Mutating a helical minibinder against a bacterial hydrolase

The target was a bacterial hydrolase, or possibly one domain of it. Its site was a stretch of loops bordered by helices, where many acidic side chains lay among hydrophobic ones and several arginines. Every structure and binding effect described here was computed, and nothing was measured.

Target sequence: MKRDDSLIIAVDFDGTCVEHDYPSVGIEVEGAVDTLRKLVSKGHRIALYTMRSGELLEAAVRWFKERKIELWCVNHNAKQSEWTSSPKLHADIYIDDSALGCPIIYIDGVRRPVVNWAKVRELLEYNGVL

Starting binder sequence: QSEFEKEWDKYYSRNGDKGLQYKYLRKEYRKWMKELEAKAKKKGKGATYHTSEEYQAFKKKKFAEFKEMKKKEKQ

Modelled complex:
């Protein structure tokens, strides 16, 4: 599926890009920044799709900005209303440690899992997204 | 296995020095974030308080500290 088309890729934050430490911003999950940057460099759009709100959401958005990962939208996409009344955030791919089938890993000494970016990247490459 | 997968495994392997190094980094990061959060609270600010550059510097410093601790253990 390697094409000129831009995909929308929705990503969660806690447990996906950073380890679970809500309300604090957890340590970076290895591979998240590199993979997200590669997706943007290939012309894909990153949508942040998180339960965070208020100042905690602002912290998450800043996390992406400081890592030079452009966000196309955060939780809502105003342009989506031009073609659907659905409240669901539209995306072509959803990456979330809570998504059934999304590769995850349990780190020794860490209670909750995180996204396994090595396997996610492998899947993205296999499907021609990367 | 791609080069990315090999590099990624270094940070999450429970075996050898790589896993222990990351465990140390995680513990030190939590302490650092608590300090930053406390300072921000006193100034009426919320949320995360470090840049990516500050994080990378922190990571390098903590990996160097871990390496020195391992060298002293072998002496």
């Amino acid at each position: 599926m390697k094409r000129d088309d831009s995909l929308i890729i929705a990503v969660d934050f806690d447990g996906t890009c950073v380890e679970h430490d809500y309300p604090s911003v957890g340590i970076e999950v290895e591979g998240a920044v590199d993979t997200l940057r590669k997706l943007v460099s290939k012309g894909h759009r990153i949508a942040l799709y998180t339960m965070r709100s208020g100042e905690l959401l602002e912290a998450a958005v800043r996390w992406f900005k400081e890592r030079k990962i452009e966000l196309w939208c955060v939780n809502h996409n105003a342009k989506q209303s031009e073609w659907t009344s659905s409240p669901k955030l539209h995306a072509d791919i959803y990456i979330d440690d809570s998504a059934l089938g999304c590769p995850i890993i349990y780190i020794d000494g860490v209670r909750r899992p995180v996204v396994n970016w090595a396997k996610v990247r492998e899947l993205l490459e296999y499907n021609g997204v990367l | 296995q791609s080069e990315f997968e090999k590099e990624w495994d270094k940070y999450y392997s429970r075996n050898g020095d790589k896993g222990l190094q990351y465990k140390y980094l995680r513990k030190e990061y939590r302490k650092w974030m608590k300090e930053l959060e406390a300072k921000a609270k006193k100034k009426g600010k919320g949320a995360t308080y470090h840049t990516s550059e500050e994080y990378q510097a922190f990571k390098k410093k903590k990996f160097a500290e871990f390496k020195e601790m391992k060298k002293k253990e072998k002496q």

The starting binder had 75 residues and three helices. Its first helix laid aromatic side chains against the target around Glu30 and Ala118. The second ran past the target's Glu19 and Ile27, while the following loop and third helix reached the target's Glu66 and Arg67. Each round altered the running best and was judged against it.

Round 1. R26A, in the binder's second helix, was predicted to be damaging. Arg26 had packed against the target's Glu19 and Val110 and formed a salt bridge with Glu19. With alanine, the complex could not be modelled reliably. A methyl group offers neither reach nor charge, which may explain the loss. The starting design remained the running best.

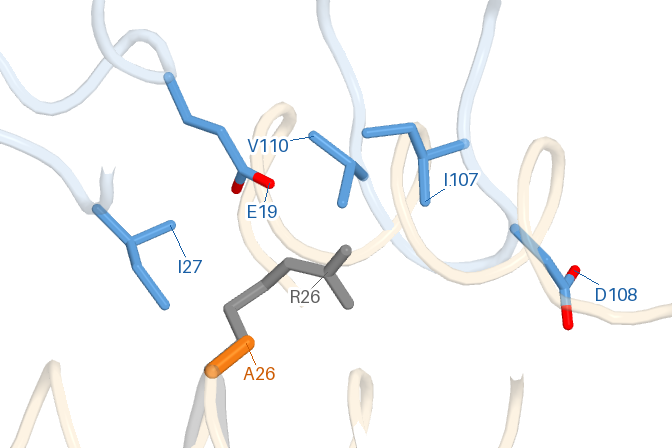
R26A overlaid on the earlier pose near the target's Glu19 and Val110, with the old side chain gray, the new one orange and target residues blue. The close-ups each come from a single predicted structure, whose polar contacts are dashed; the discussion ignores those that don't recur across predictions.

Round 2. S52D, in the third helix, was predicted to be advantageous. The binder's serine had simply rested against the target's Arg67. Aspartate kept that contact and added a salt bridge to the target's Arg37. It also came near the target's Glu28, a like charge, but the attraction of the arginines apparently outweighed that repulsion. The mutation entered the running best.

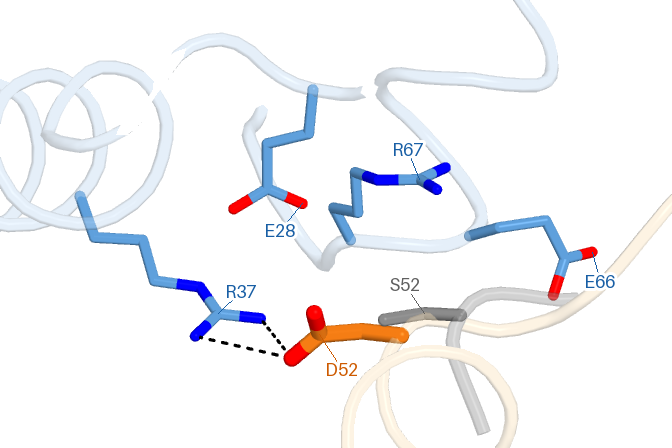
S52D with the target's Glu28, Arg37, Glu66 and Arg67.

Round 3. With R26Q, the prediction was a tolerated mutation, about level with the running best. Glutamine exchanged the salt bridge for hydrogen bonds to the target's Glu19 and the backbone of its Asp108. Meanwhile, the binder's Arg30 formed a salt bridge with Glu19, its Arg14 hydrogen-bonded to the backbone of the target's Tyr106, and its Lys23 packed against Asp108. These contacts may have compensated for the missing charge. The mutation was not kept.

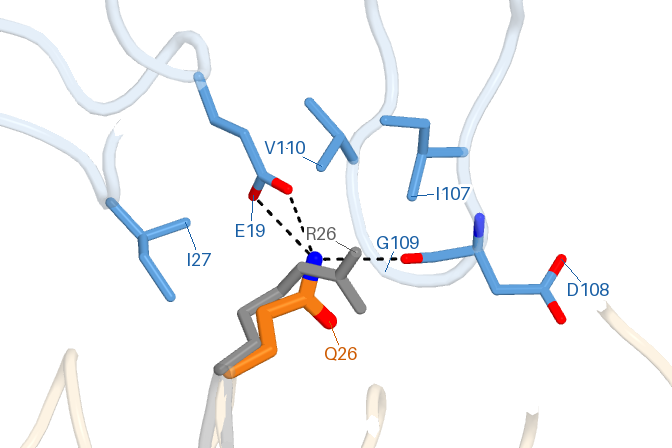
R26Q with the target's Glu19, Asp108 and Val110.

Round 4. Together, R26Q and K45P were predicted to be severely damaging. No dependable pose emerged, although the binder's Lys45, in the loop before the third helix, had made no steady target contact. Since R26Q alone had been tolerated on this same design, suspicion fell on the proline or on the combination. Proline restricts the backbone and might have reshaped the loop. Both mutations were discarded.

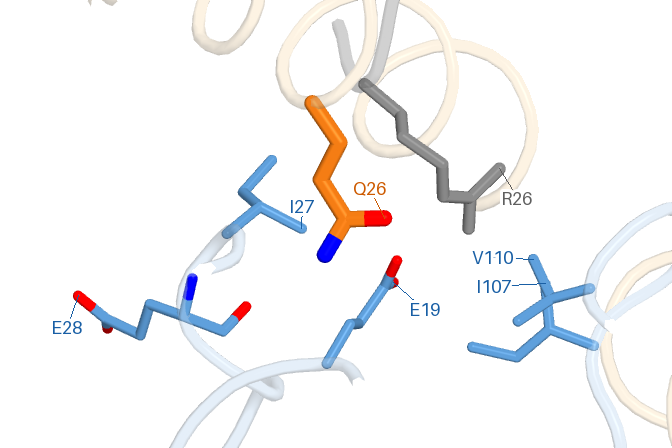
R26Q from the double mutant, overlaid on the earlier pose near the target's Glu19, Ile27 and Val110.

Round 5. R26I was predicted to be very damaging. The model no longer placed the binder with any certainty. Isoleucine could in principle suit the target's Val110, but its short, branched hydrocarbon cannot replace arginine's salt bridge or donate a hydrogen bond to the target's Glu19. Arginine stayed.

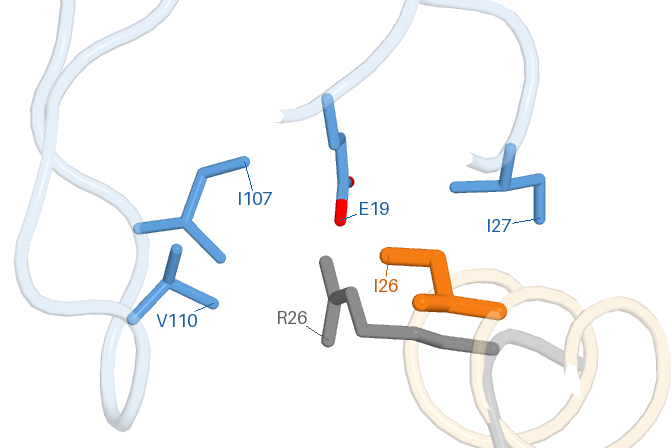
R26I overlaid on the earlier pose near the target's Glu19, Ile107 and Val110.

Round 6. S2H, near the binder's amino terminus, was predicted to be tolerated, with no clear change. Neither serine nor histidine made a lasting contact with the target, so the position seemed to lie outside the interface. The running best was unchanged.

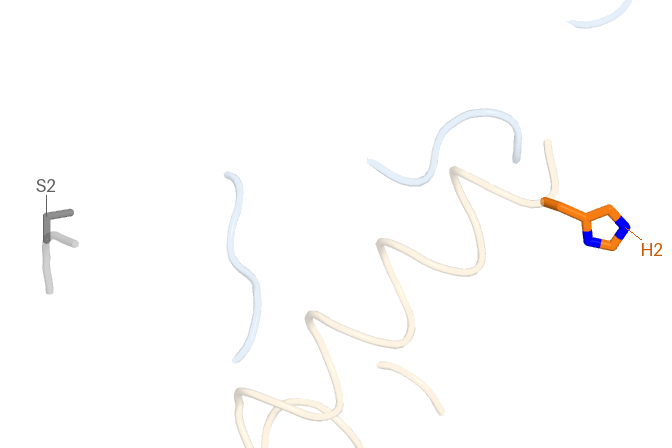
S2H with the old binder overlaid on the new pose and no target residue near enough to draw.

Round 7. For R26W, the predicted effect was strongly damaging. Arginine's contacts with the target's Glu19 and Val110 gave way to an uncertain pose. Tryptophan is large, but its rigid, neutral rings were probably a poor substitute for a flexible chain with a charged tip. It was set aside.

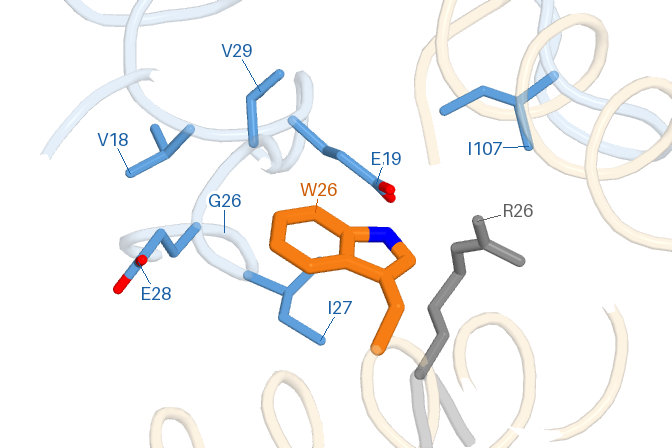
R26W overlaid on the earlier pose near the target's Glu19, Ile27 and Ile107.

Round 8. A47T, in the loop before the third helix, came out as tolerated, leaving predicted binding about the same. The backbone of the binder's Ala47 had hydrogen-bonded to the target's Arg62, whereas threonine only grazed the target's Glu55 and Ala59. Elsewhere, the binder's Arg26 gained packing against the target's Ile27. These small shifts seemed to cancel, and alanine was retained.

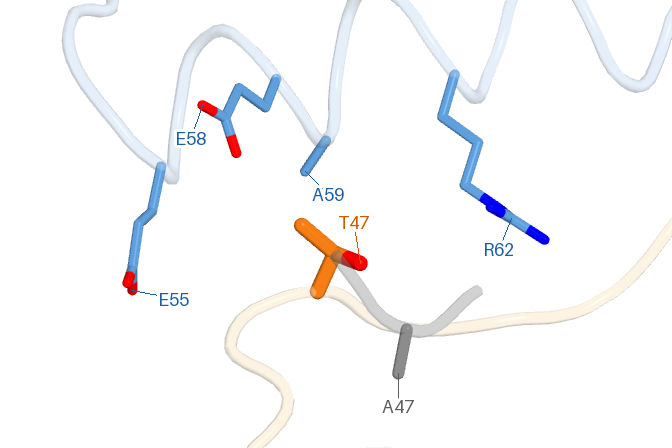
A47T near the target's Glu55, Ala59 and Arg62, with the old binder overlaid on the new pose.

Round 9. R26H was predicted to be highly damaging. The complex had no trustworthy arrangement from which to read new contacts. Histidine is polar, but it is shorter than arginine and mostly uncharged at neutral pH, so it was presumably ill suited to pairing with the target's Glu19. The running best kept Arg26.

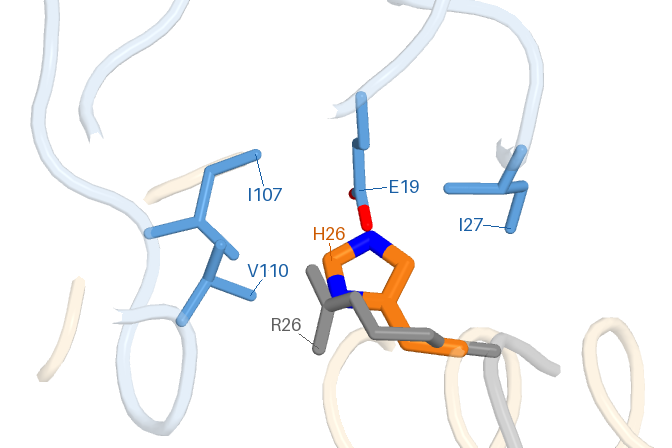
R26H with the target's Glu19, Ile27, Ile107 and Val110.

Round 10. K45R was predicted to be advantageous. Neither lysine nor arginine held a steady contact with the target from this loop position. The binder's Ala47 gained packing against the target's Ala59, while its Tyr22 lost a hydrogen bond to the target's Glu19. The contacts did not really explain the gain, though an effect on the loop's shape was possible. Arg45 joined Asp52 in the running best.

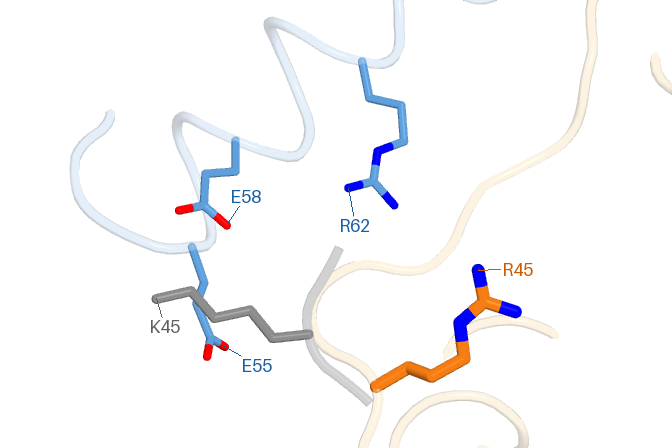
K45R with the target's Glu55, Glu58 and Arg62.

Round 11. The pair W8H and Y55K was predicted to be heavily damaging. In the binder's first helix, Trp8 had packed against the target's Glu30, Ile105, Asn116, Trp117 and Ala118. In its third helix, Tyr55 had covered the target's Ile27 and Glu28. With both replaced by more polar residues, no reliable pose remained. Lost hydrophobic packing was a plausible cause, but the blame could not be assigned to either mutation, and neither was kept.

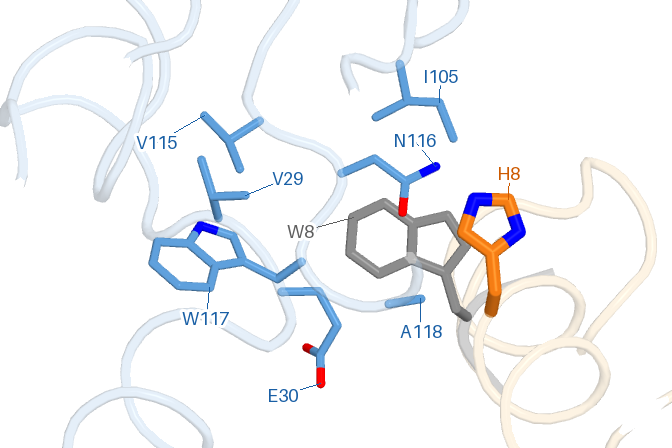
W8H from the double mutant, with the target's Glu30, Ile105, Trp117 and Ala118.

Round 12. On its own, W8M was predicted to be tolerated, roughly matching the running best. Methionine kept the packing on the target's Glu30, Trp117 and Ala118 and added Gly31, but let go of Ile105 and Asn116. The neighbours adjusted too: the binder's Tyr11 gained a hydrogen bond to the target's Glu19, while its Tyr12 lost one to the backbone of Glu30. A flexible hydrophobic chain could apparently stand in for the aromatic rings. Without a clear gain, tryptophan stayed.

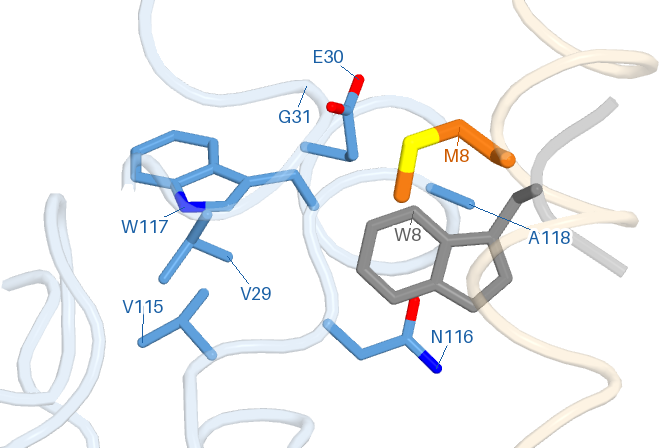
W8M with the target's Glu30, Gly31, Trp117 and Ala118.

Round 13. R26Q, now made on the design carrying Arg45, was predicted to be damaging. Arginine had bridged to the target's Glu19 and packed against its Ile107 and Val110. The mutant settled into a different pose, with glutamine only brushing the target's His20, Asp21 and Ile27. Glutamine's earlier tolerance therefore seemed to depend on the rest of the binder. The mutation was dropped.

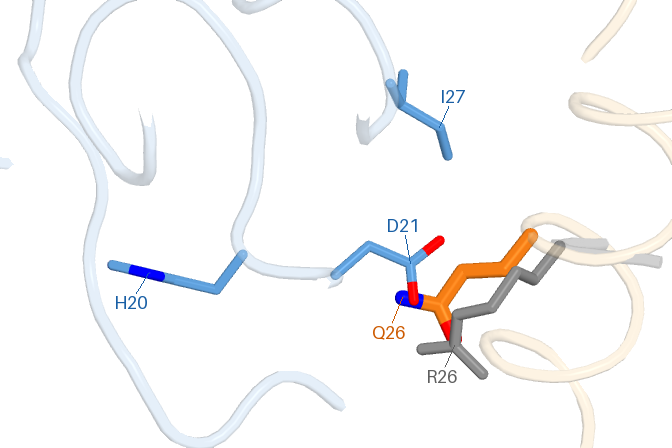
R26Q near the target's His20, Asp21 and Ile27, with the old binder overlaid on the new pose.

Round 14. W8M combined with H50D was predicted to be strongly advantageous. Methionine made a narrower contact than tryptophan, packing on the target's Glu30 and Ala118. In the binder's loop, His50 had only skimmed the target's Glu66 and Arg67, but aspartate formed a salt bridge and a backbone hydrogen bond with Arg67. The binder also gained hydrogen bonds from Tyr29 to the backbone of the target's Gly26, and from the backbone of Gly46 to the target's Glu55. Because W8M alone had changed little, the gain probably came from Asp50, by itself or in concert with methionine. Both mutations were carried forward.

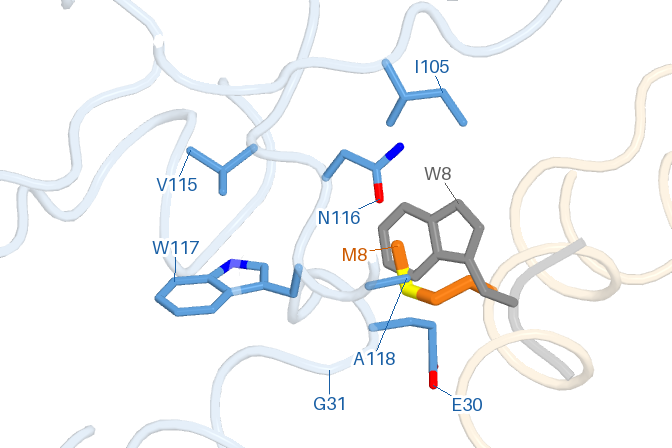
W8M from the double mutant, with the target's Glu30, Ile105 and Ala118.

Round 15. The reversal R45K was predicted to be very damaging. The binder's Arg45 had only a glancing contact with the target's Glu55, and lysine had no steady one. Yet the binder's Gly46 and Ala47 both lost their hold on Glu55, and its Tyr29 lost the hydrogen bond to the target's Gly26. A new backbone hydrogen bond between the binder's Asp52 and the target's Glu66 evidently did not compensate. As the charge was unchanged, arginine may have mattered by helping to seat the loop. It was retained.

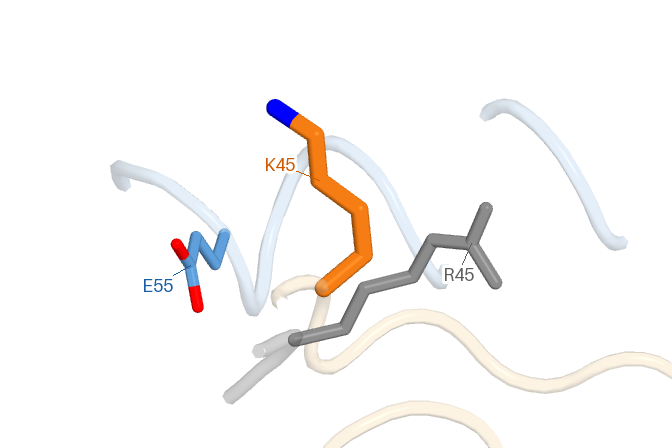
R45K with the target's Glu55.

Round 16. On this running best, R26Q was predicted to be severely damaging. Glutamine still hydrogen-bonded to and packed against the target's Glu19, but the salt bridge and the Val110 contact were gone. The binder's Tyr22 picked up contacts with the target's Glu19 and Ile107. However, the binder's Arg30 lost a salt bridge to the target's Asp21, and the hydrogen bonds from binder residues Tyr29 and Gly46 disappeared. This suggested that Arg26 helped hold the wider interface in place, and the mutation was rejected.

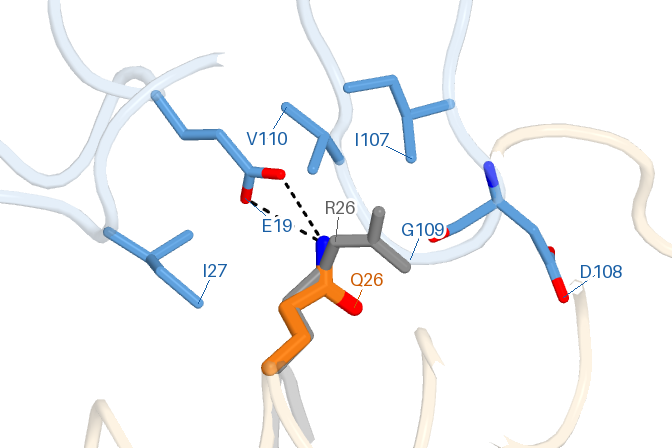
R26Q with the target's Glu19, Ile107 and Val110.

The best design overall came from round 14 and carried W8M, K45R, H50D and S52D. Its predicted binding was far better than that of the start, and its interface was modelled with confidence.

Final binder sequence: QSEFEKEMDKYYSRNGDKGLQYKYLRKEYRKWMKELEAKAKKKGRGATYDTDEEYQAFKKKKFAEFKEMKKKEKQ

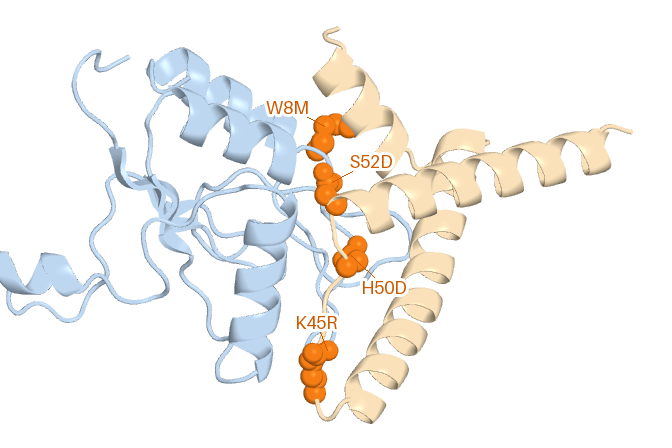
The whole final complex, with the target pale blue, the binder pale orange and the side chains that differ from the start as orange spheres.

For this target, the predictions favored charges matched to each part of the site. They preferred arginine at binder position 26, reaching the target's Glu19 and Val110, and aspartates at binder positions 50 and 52, pairing with the target's Arg67 and Arg37 respectively. They also favored arginine over lysine at binder position 45, despite its scant direct contact.

Around these charges, the modelled interface rested on hydrophobic packing. Binder position 8 accepted tryptophan or methionine against the target's Glu30 and Ala118. The binder's Phe4, Tyr11 and Tyr12 lay alongside, and its Leu25, Tyr29 and Tyr55 covered the target's Ile27, though none of these was tested individually.

The predictions argued against small, branched or aromatic replacements for the binder's Arg26, and even against glutamine, which was tolerated in only one setting. They also advised caution with proline at binder position 45 and with making binder positions 8 and 55 more polar together, although that evidence came only from double mutants.